A leucine on a helix of the ferric uptake regulation protein offered a hydrophobic foothold among charged and polar neighbors. A nanobody was designed against this site and then varied, each mutant being made from the best design so far, called the template. Nothing was measured: the structures were predicted, and every outcome was inferred from them.

Target sequence: MINFIEILKEHKIAPSLQRIKILEYLHNYKTHPTADMIYKALIDEIPTLSKTTVYNTLKTFVEKGILAELSLFENEVRYEYNTEPHIHFKCVNCGKIFDISASYECLKNKDVDGHKVLEHHINLKGICKNCRKKER

Starting nanobody, numbered sequentially along its chain: QVQLQESGGGLVQAGGSLRLSCAASGSIPDNYLMGWYRQAPGKQRELVAAIDSDGYTGYANSVKGRFTISRDNAANTVYLQMNSLKPEDTAVYYCNVLEWDPDEEWEDYWGQGTQVTVSS

In silico complex, binder last:
């Protein structure tokens, strides 16, 4: 079992219960949530939780290296506990983001047309398998 | 400075109940997390239940629905009501207070522990 209190202390973050609950949510749910999704998921359990607290907590978690901030799609910031590189797929019908385990050889290129490559991001848009079943 | 005194441990039959108490002395700041940890022989210490300065509670999945943490602010005492006890609840139970200031500097305080033994 992961001790979220110890994770926060290791990253030099005071482990308030609100911070623990936000971290636990992101650890348990790999849905790439927005700050608003996290707020909505936790407000019934923590009625004093504010949107400002959620945004500031997520910012701190990114600055301290616990979370990755995903600005993969226009007008939307998503958050992810696992910082390992992978491919993201967004369903344009349901809005869900999926992790894709497929390998792309271009992710290994350090040089492209004489340019030095520092980062690779592969973001796919389409219709997910669940939505394809509903469309017929 | 915070000093913690635990009480209420003992031997109990499976299915029974115990109530642990943790009295805190000294000055308690506005920002804190108080809780109960347990450690069985050969195992790592684990968080069982916690309550913060706003009164919100959290529980380990293994004790959810059976254990209840509460606080008496007038007595600076935190309680752990343990119902439907199982042999796997056998451990030393430690009270913990974690407090911090606005600059996010924190202090940990621990009790000496109280033994809980659940016989089958």
């Amino acid at each position: 079992m992961i001790n979220f209190i110890e994770i926060l202390k290791e990253h030099k973050i005071a482990p308030s219960l609100q911070r623990i609950k936000i971290l636990e949510y992101l650890h348990n749910y790999k849905t790439h949530p927005t700050a608003d999704m996290i707020y909505k998921a936790l407000i019934d359990e923590i009625p004093t939780l504010s949107k400002t607290t959620v945004y500031n907590t997520l910012k701190t978690f990114v600055e301290k290296g616990i979370l990755a901030e995903l600005s993969l799609f226009e007008n939307e910031v998503r958050y992810e506990y696992n910082t390992e590189p992978h491919i993201h797929f967004k369903c344009v019908n349901c809005g869900k983001i999926f992790d894709i385990s497929a390998s792309y050889e271009c992710l290994k290129n350090k040089d492209v047309d004489g340019h030095k490559v520092l980062e690779h991001h592969i973001n796919l848009k389409g219709i997910c398998k669940n939505c394809r079943k509903k469309e017929r | 400075q915070v000093q913690l005194q635990e009480s209420g441990g003992g031997l109990v039959q499976a299915g029974g109940s115990l109530r642990l108490s943790c009295a805190a002395s000294g000055s308690i700041p506005d920002n804190y997390l108080m809780g109960w940890y347990r450690q069985a022989p050969g195992k790592q210490r684990e968080l069982v239940a916690a309550i913060d300065s706003d009164g919100y509670t959290g529980y380990a999945n293994s004790v959810k629905g059976r254990f209840t943490i509460s606080r008496d602010n007038a007595a600076n005492t935190v309680y752990l009501q343990m119902n439907s006890l199982k042999p796997e609840d056998t451990a030393v139970y430690y009270c913990n207070v974690l407090e911090w200031d606005p600059d996010e500097e924190w202090e940990d305080y621990w009790g000496q522990g109280t033994q809980v033994t659940v016989s089958s």

That leucine, target Leu17, lay against binder Leu33 in CDR1 and Asp52 and Tyr56 in CDR2. In CDR3, Leu98, Trp100 and Trp106 covered parts of the target from Lys9 to Ser16, while Glu104 and Asp108 formed salt bridges with target Arg19 and Lys9, respectively.

## Mutant 1

With Y56I/W106V, the modelled interface improved, and this mutant became the template. Ile56 gave up the tyrosine's hydrogen bond to target Thr48 but kept Leu17 and Ile46 and added Gln18. Val106 retained target Lys9 while releasing Lys12, and the backbone of binder Thr57 gained a hydrogen bond to target Lys21. Smaller side chains may have let the loops settle closer, although neither replacement was tested alone.

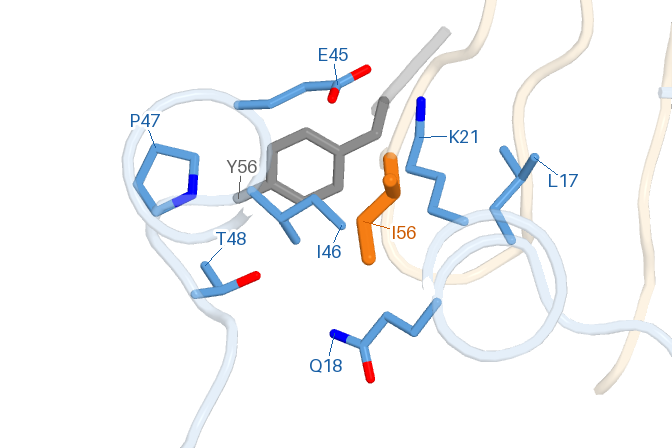
Y56I, with the old side chain in gray, the new one in orange, and target residues including Leu17, Gln18 and Ile46 in blue. Each close-up shows one of several predicted models, with close polar atoms joined by dashes; the discussion ignores those that don't recur across predictions.

## Mutant 2

D52E/G58Y/V106I was expected to hurt greatly. In the template, Asp52 rested on target Leu17, Gly58 grazed Leu17 and Lys21, and Val106 met Lys9. The mutant could not be placed reliably on the target. Every replacement added bulk, so crowding was a possible cause.

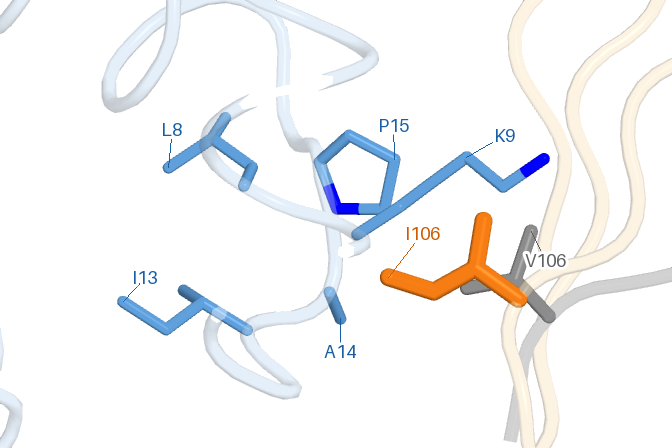
V106I beside target Lys9, Ala14 and Pro15.

## Mutant 3

I56L/E104D left the modelled interface essentially unchanged, and the template was kept. Leu56 still covered target Leu17 and Ile46, exchanging Gln18 for Lys21. Asp104 preserved the glutamate's salt bridge to target Arg19 and its hydrogen bond to the Ala14 backbone. Similar chemistry apparently did similar work at both positions.

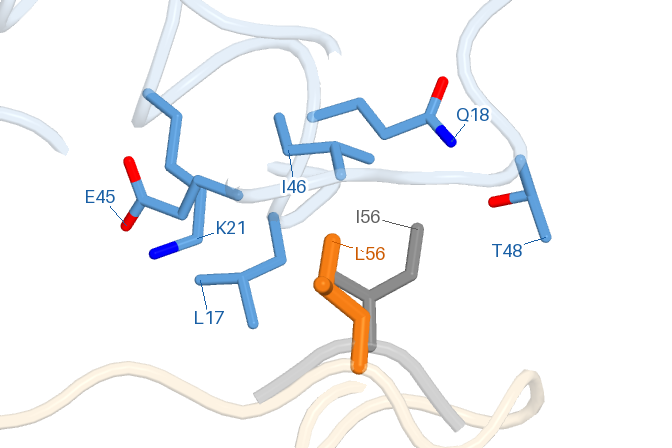
I56L among target Leu17, Gln18, Lys21 and Ile46.

## Mutant 4

After I56Y/T57M, the modelled interface deteriorated. The restored tyrosine touched target Leu17 and Ile46 but lost Gln18, without recovering its bond to Thr48. Met57 lacked the backbone hydrogen bond to target Lys21, and binder Asp52 slipped off Leu17. Losing a backbone contact suggested that CDR2 itself had shifted.

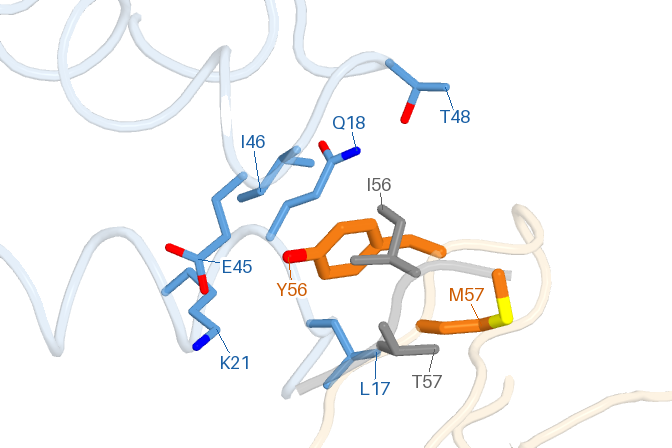
I56Y/T57M near target Leu17, Lys21 and Ile46.

## Mutant 5

L33Q/Y59H/E104R made the modelled interface deteriorate sharply, leaving no dependable binding geometry. Leu33 had supplied a nonpolar surface for target Leu17, whereas Tyr59 had made no lasting contact. Arginine at binder position 104 put a positive charge where an acid had paired with target Arg19. Repulsion was plausible, but its effect could not be separated from the other changes.

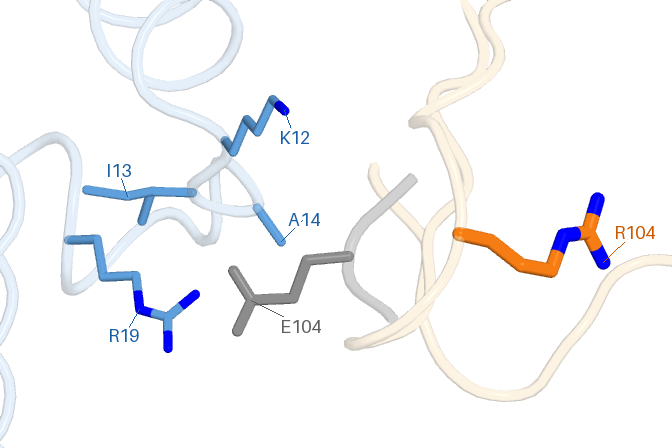
E104R, superimposed on the template's pose, near target Ala14 and Arg19.

## Mutant 6

The replacements T57L/W100N/E104Q were expected to hurt severely, and the prediction settled on no clear complex. Trp100 had spread its ring across target Ala14, Pro15 and Ser16, an area asparagine could hardly cover. Gln104 removed the charge facing target Arg19, and Leu57 altered the residue whose backbone had bonded to Lys21. Any of these could have contributed.

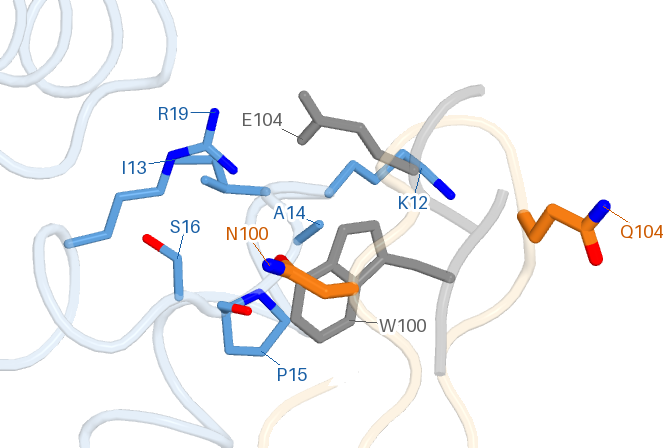
W100N/E104Q alongside target Ala14, Pro15, Ser16 and Arg19.

## Mutant 7

D52E/V106I caused a large deterioration of the modelled interface. The binder again lacked a reliable placement, showing that these replacements from mutant 2 were damaging even without G58Y. Each added only a methylene group, so space may have been tight where Asp52 met target Leu17 or where Val106 met target Lys9.

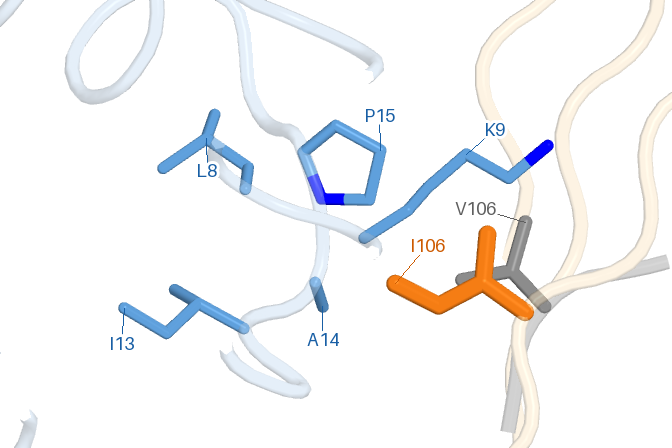
V106I with target Leu8, Lys9 and Ile13 to Pro15.

## Mutant 8

P29S/G58L was expected to help, and both replacements were carried forward. Where glycine had only brushed the target, Leu58 packed against Leu17. Binder Val106 gained target Ala14, while Ile56 lost Gln18. Position 29 in CDR1 made no steady contact before or after, so fuller burial of target Leu17 was the likelier, though unproven, explanation.

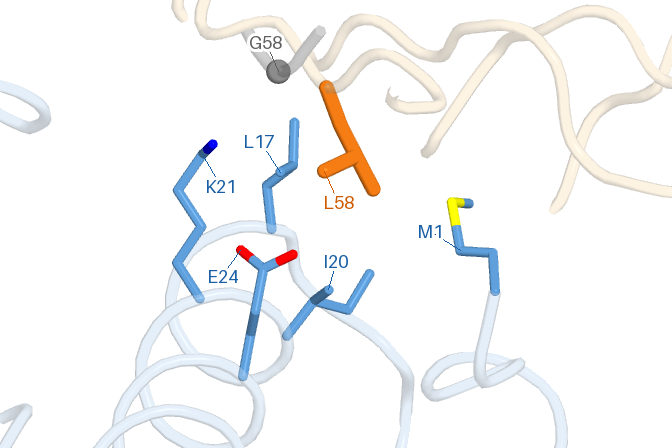
G58L facing target Leu17, Ile20 and Lys21.

## Mutant 9

With L98K/V106D, the modelled interface deteriorated greatly, and no trustworthy arrangement emerged. Leu98 had sat loosely by target Ile5, Lys9 and Pro15, and Val106 had rested on Ala14. The new lysine may have been repelled by target Lys9, while the aspartate brought a charge to a nonpolar contact.

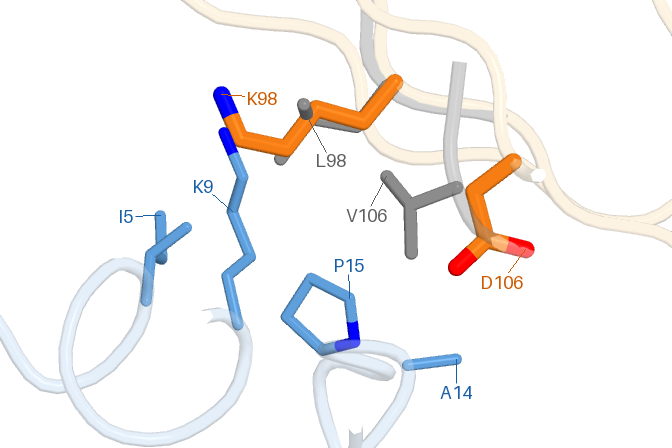
L98K/V106D, overlaid on the template's pose, near target Ile5, Lys9, Ala14 and Pro15.

## Mutant 10

I51N/L98N/D108E improved the modelled interface and gave the next template. Asn98 turned a loose contact into a hydrogen bond with target Lys9 and packing against Pro15. Glu108 kept the salt bridge to Lys9 despite approaching the like charge of target Glu6, and Asn51 in CDR2 only skimmed Leu17.

The binder's framework also engaged, with Tyr37 meeting target Met1 and Ile2, and Arg45 meeting Ile2. Together these gains apparently outweighed the loss of the backbone bond from binder Thr57 to target Lys21.

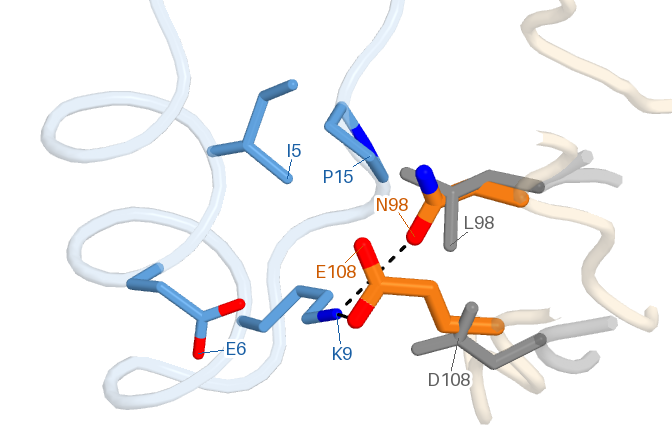
L98N/D108E around target Glu6, Lys9 and Pro15.

## Mutant 11

I56L/N98F/E104D was expected to hurt substantially. Leu56 kept the same partners, but Phe98 traded the hydrogen bond to target Lys9 for packing on Ile5, Lys9 and Pro15. Asp104 lost its bond to the target Ala14 backbone, and the framework contacts with Met1 and Ile2 made by binder Tyr37 and Arg45 vanished. Because I56L/E104D had been neutral in an earlier template, suspicion fell on the bulky phenylalanine.

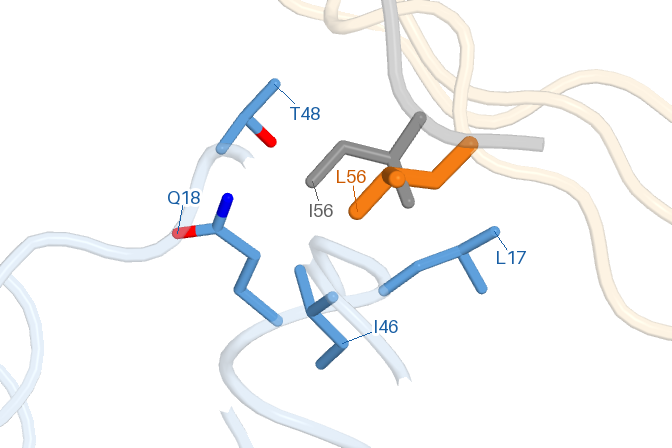
I56L next to target Leu17, Gln18 and Ile46.

## Mutant 12

Under A50K/N51R, the modelled interface deteriorated markedly. Ala50 in CDR2 had fitted against target Leu17, whereas lysine barely reached Leu17 or Ile5, and position 51 remained peripheral. Binder Tyr37 and Arg45 lost the target's N-terminus. The long, charged side chains probably prevented a close approach to this nonpolar surface.

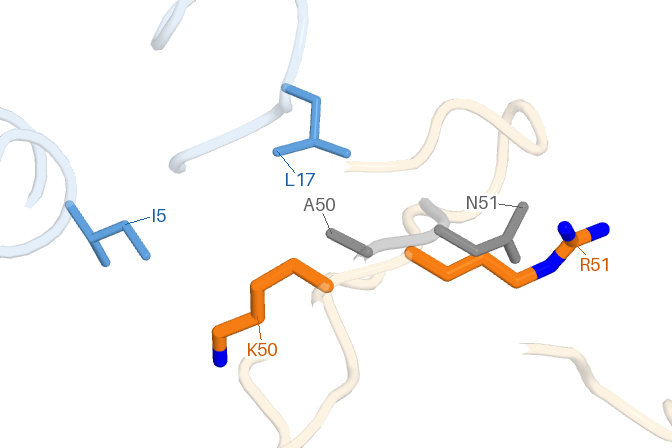
A50K/N51R opposite target Ile5 and Leu17.

## Mutant 13

The pair D54P/L58E was expected to hurt. Proline removed the hydrogen bond from Asp54 in CDR2 to target Gln18. Glu58 gained a salt bridge with target Lys21 but lay close to the negative charge of Glu45, and binder Tyr37 and Arg45 again disengaged. The new ion pair seemingly could not repay these costs.

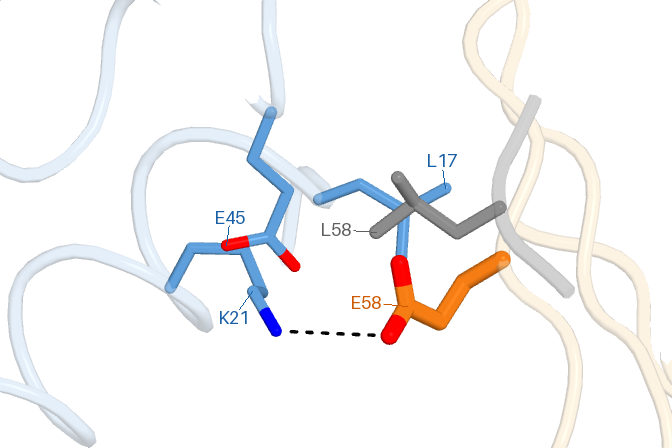
L58E amid target Leu17, Lys21 and Glu45.

## Mutant 14

L58I/N98D brought a steep deterioration in the modelled interface. Ile58 kept target Leu17 but lost Lys21 and Glu45, while Asp98 formed a salt bridge with Lys9 and left Pro15. Binder Tyr37, Arg45 and Ala50 parted from target Met1, Ile2 and Leu17, respectively. Broad packing appeared to matter more than an added charge pair.

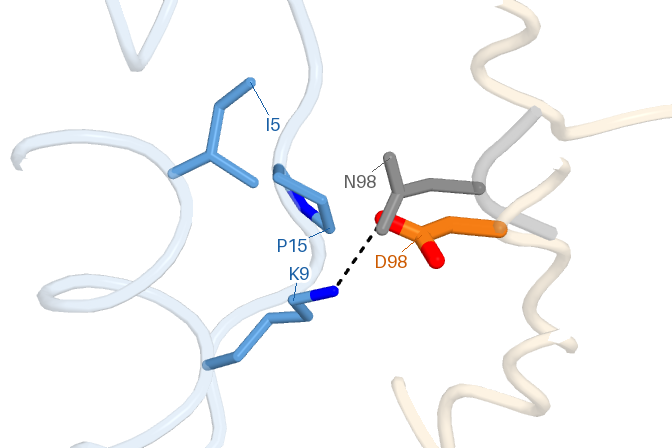
N98D close to target Ile5, Lys9 and Pro15.

## Mutant 15

When I56L/N98D/E108D was introduced, the modelled interface deteriorated. Both aspartates paired with target Lys9, and Asp108 avoided Glu6. Leu56 exchanged target Gln18 for Lys21, and binder Leu58 reached Met1. However, Asp98 left target Pro15, and binder Tyr37, Arg45 and Ala50 suffered the same losses as in mutant 14. This implicated the shared N98D without isolating it.

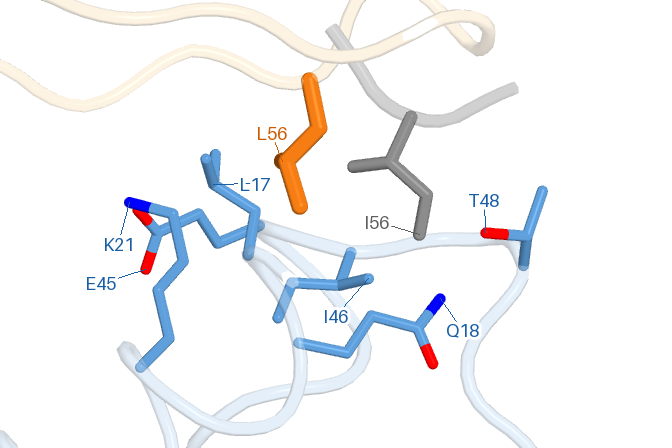
I56L bordered by target Leu17, Gln18, Lys21 and Ile46.

## Mutant 16

L33N/D54G/L58K was expected to hurt badly, and it yielded no credible docked structure. Leu33 had spanned target Ile5 and Leu17, Asp54 had bonded to Gln18, and Leu58 had covered Leu17, Lys21 and Glu45. Replacing both binder leucines with polar or charged residues presumably stripped away much of the hydrophobic cover of target Leu17.

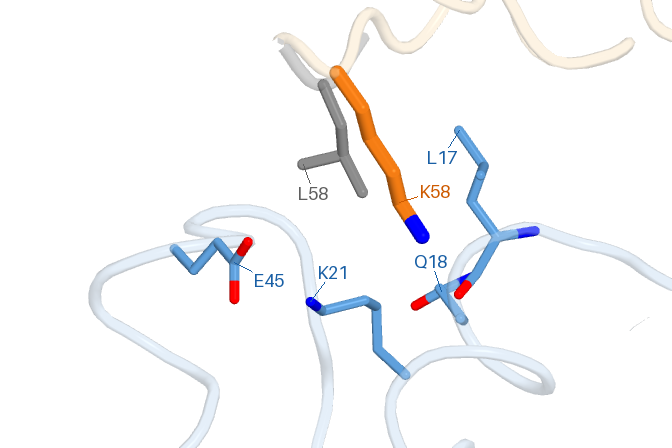
L58K, placed in the template's pose, beside target Leu17, Lys21 and Glu45.

## Mutant 17

Following L33P/D52N/E104L, the modelled interface deteriorated drastically, and the binder's position became uncertain. Proline may have distorted CDR1 beside target Ile5 and Leu17, and Asn52 may have disturbed the aspartate's hydrogen bond to the Leu17 backbone. The Leu104 side chain could neither pair with target Arg19 nor bond to Ala14.

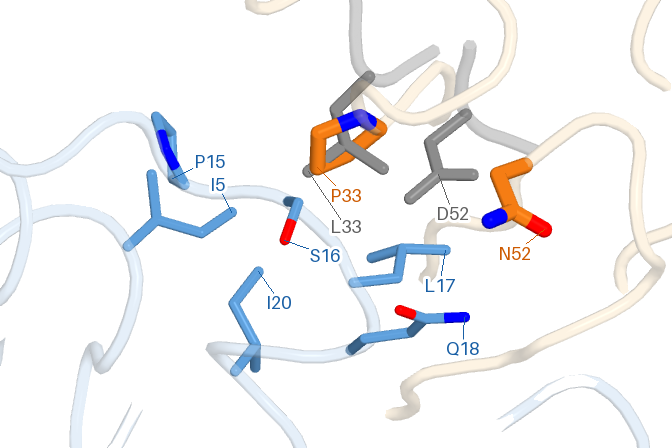
L33P/D52N near target Ile5, Ser16, Leu17 and Gln18.

## Mutant 18

E99D/V106F was expected to hurt considerably. Position 99 in CDR3 still made no steady contact. Phe106 kept target Lys9 and Ala14 and added Lys12 and Ile13, but abandoned Pro15. Although binder Leu47 gained target Ile5, Tyr37 and Arg45 lost the N-terminus. The large ring may have won local contacts by tilting the whole nanobody.

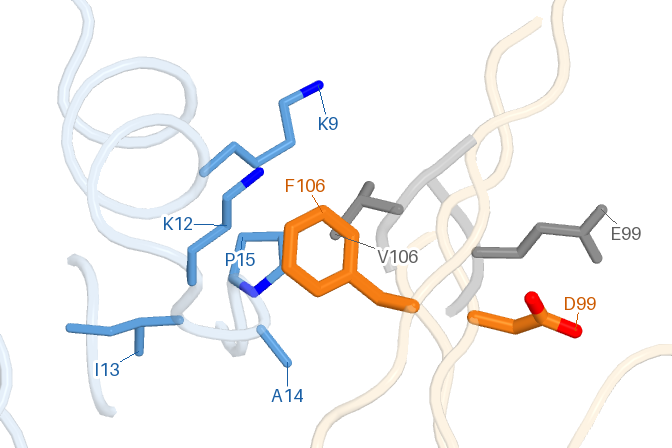
E99D/V106F along target Lys9 and Lys12 to Pro15.

## The resulting design

Mutant 10 was the best design overall, carrying P29S/I51N/Y56I/G58L/L98N/W106V/D108E. Its modelled interface was greatly improved over the start, although predicted with only moderate confidence.

Final sequence: QVQLQESGGGLVQAGGSLRLSCAASGSISDNYLMGWYRQAPGKQRELVAANDSDGITLYANSVKGRFTISRDNAANTVYLQMNSLKPEDTAVYYCNVNEWDPDEEVEEYWGQGTQVTVSS

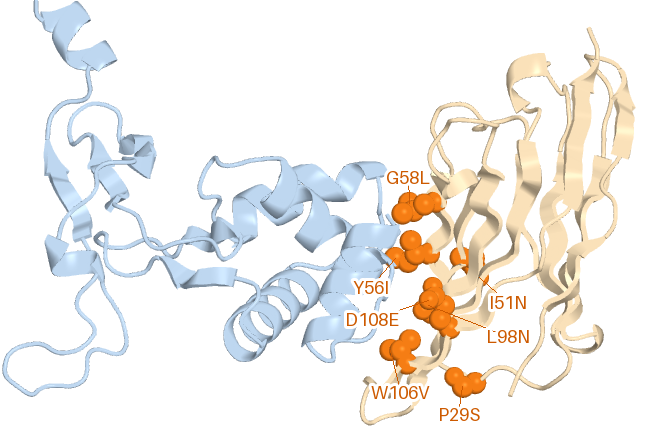
The final complex, with the target in pale blue, the binder in pale orange, and side chains that differ from the start as orange spheres.

The predictions favored a largely aliphatic enclosure for target Leu17, built from binder Leu33, a small Ala50, isoleucine or leucine at 56, and Leu58. At its rim, binder Asp52 and Asp54 supplied hydrogen bonds to the target's Leu17 backbone and Gln18.

In CDR3, they favored a broad Trp100 and a compact Val106 over target Ala14 and Pro15, a neutral, polar Asn98 at target Lys9, and acids at 104 and 108 facing target Arg19 and Lys9. Framework Tyr37, Arg45, Leu47 and Trp110 extended the interface onto target Met1 and Ile2.

The predictions disfavored mutants that put polar or charged residues at binder positions 33, 50 or 58, removed the acid at 104, or placed rings or charges at 98 or 106. Because replacements came in groups, these preferences remained inferences. A new salt bridge or extra local packing was not expected to help when it came with the loss of framework contacts at the target's N-terminus.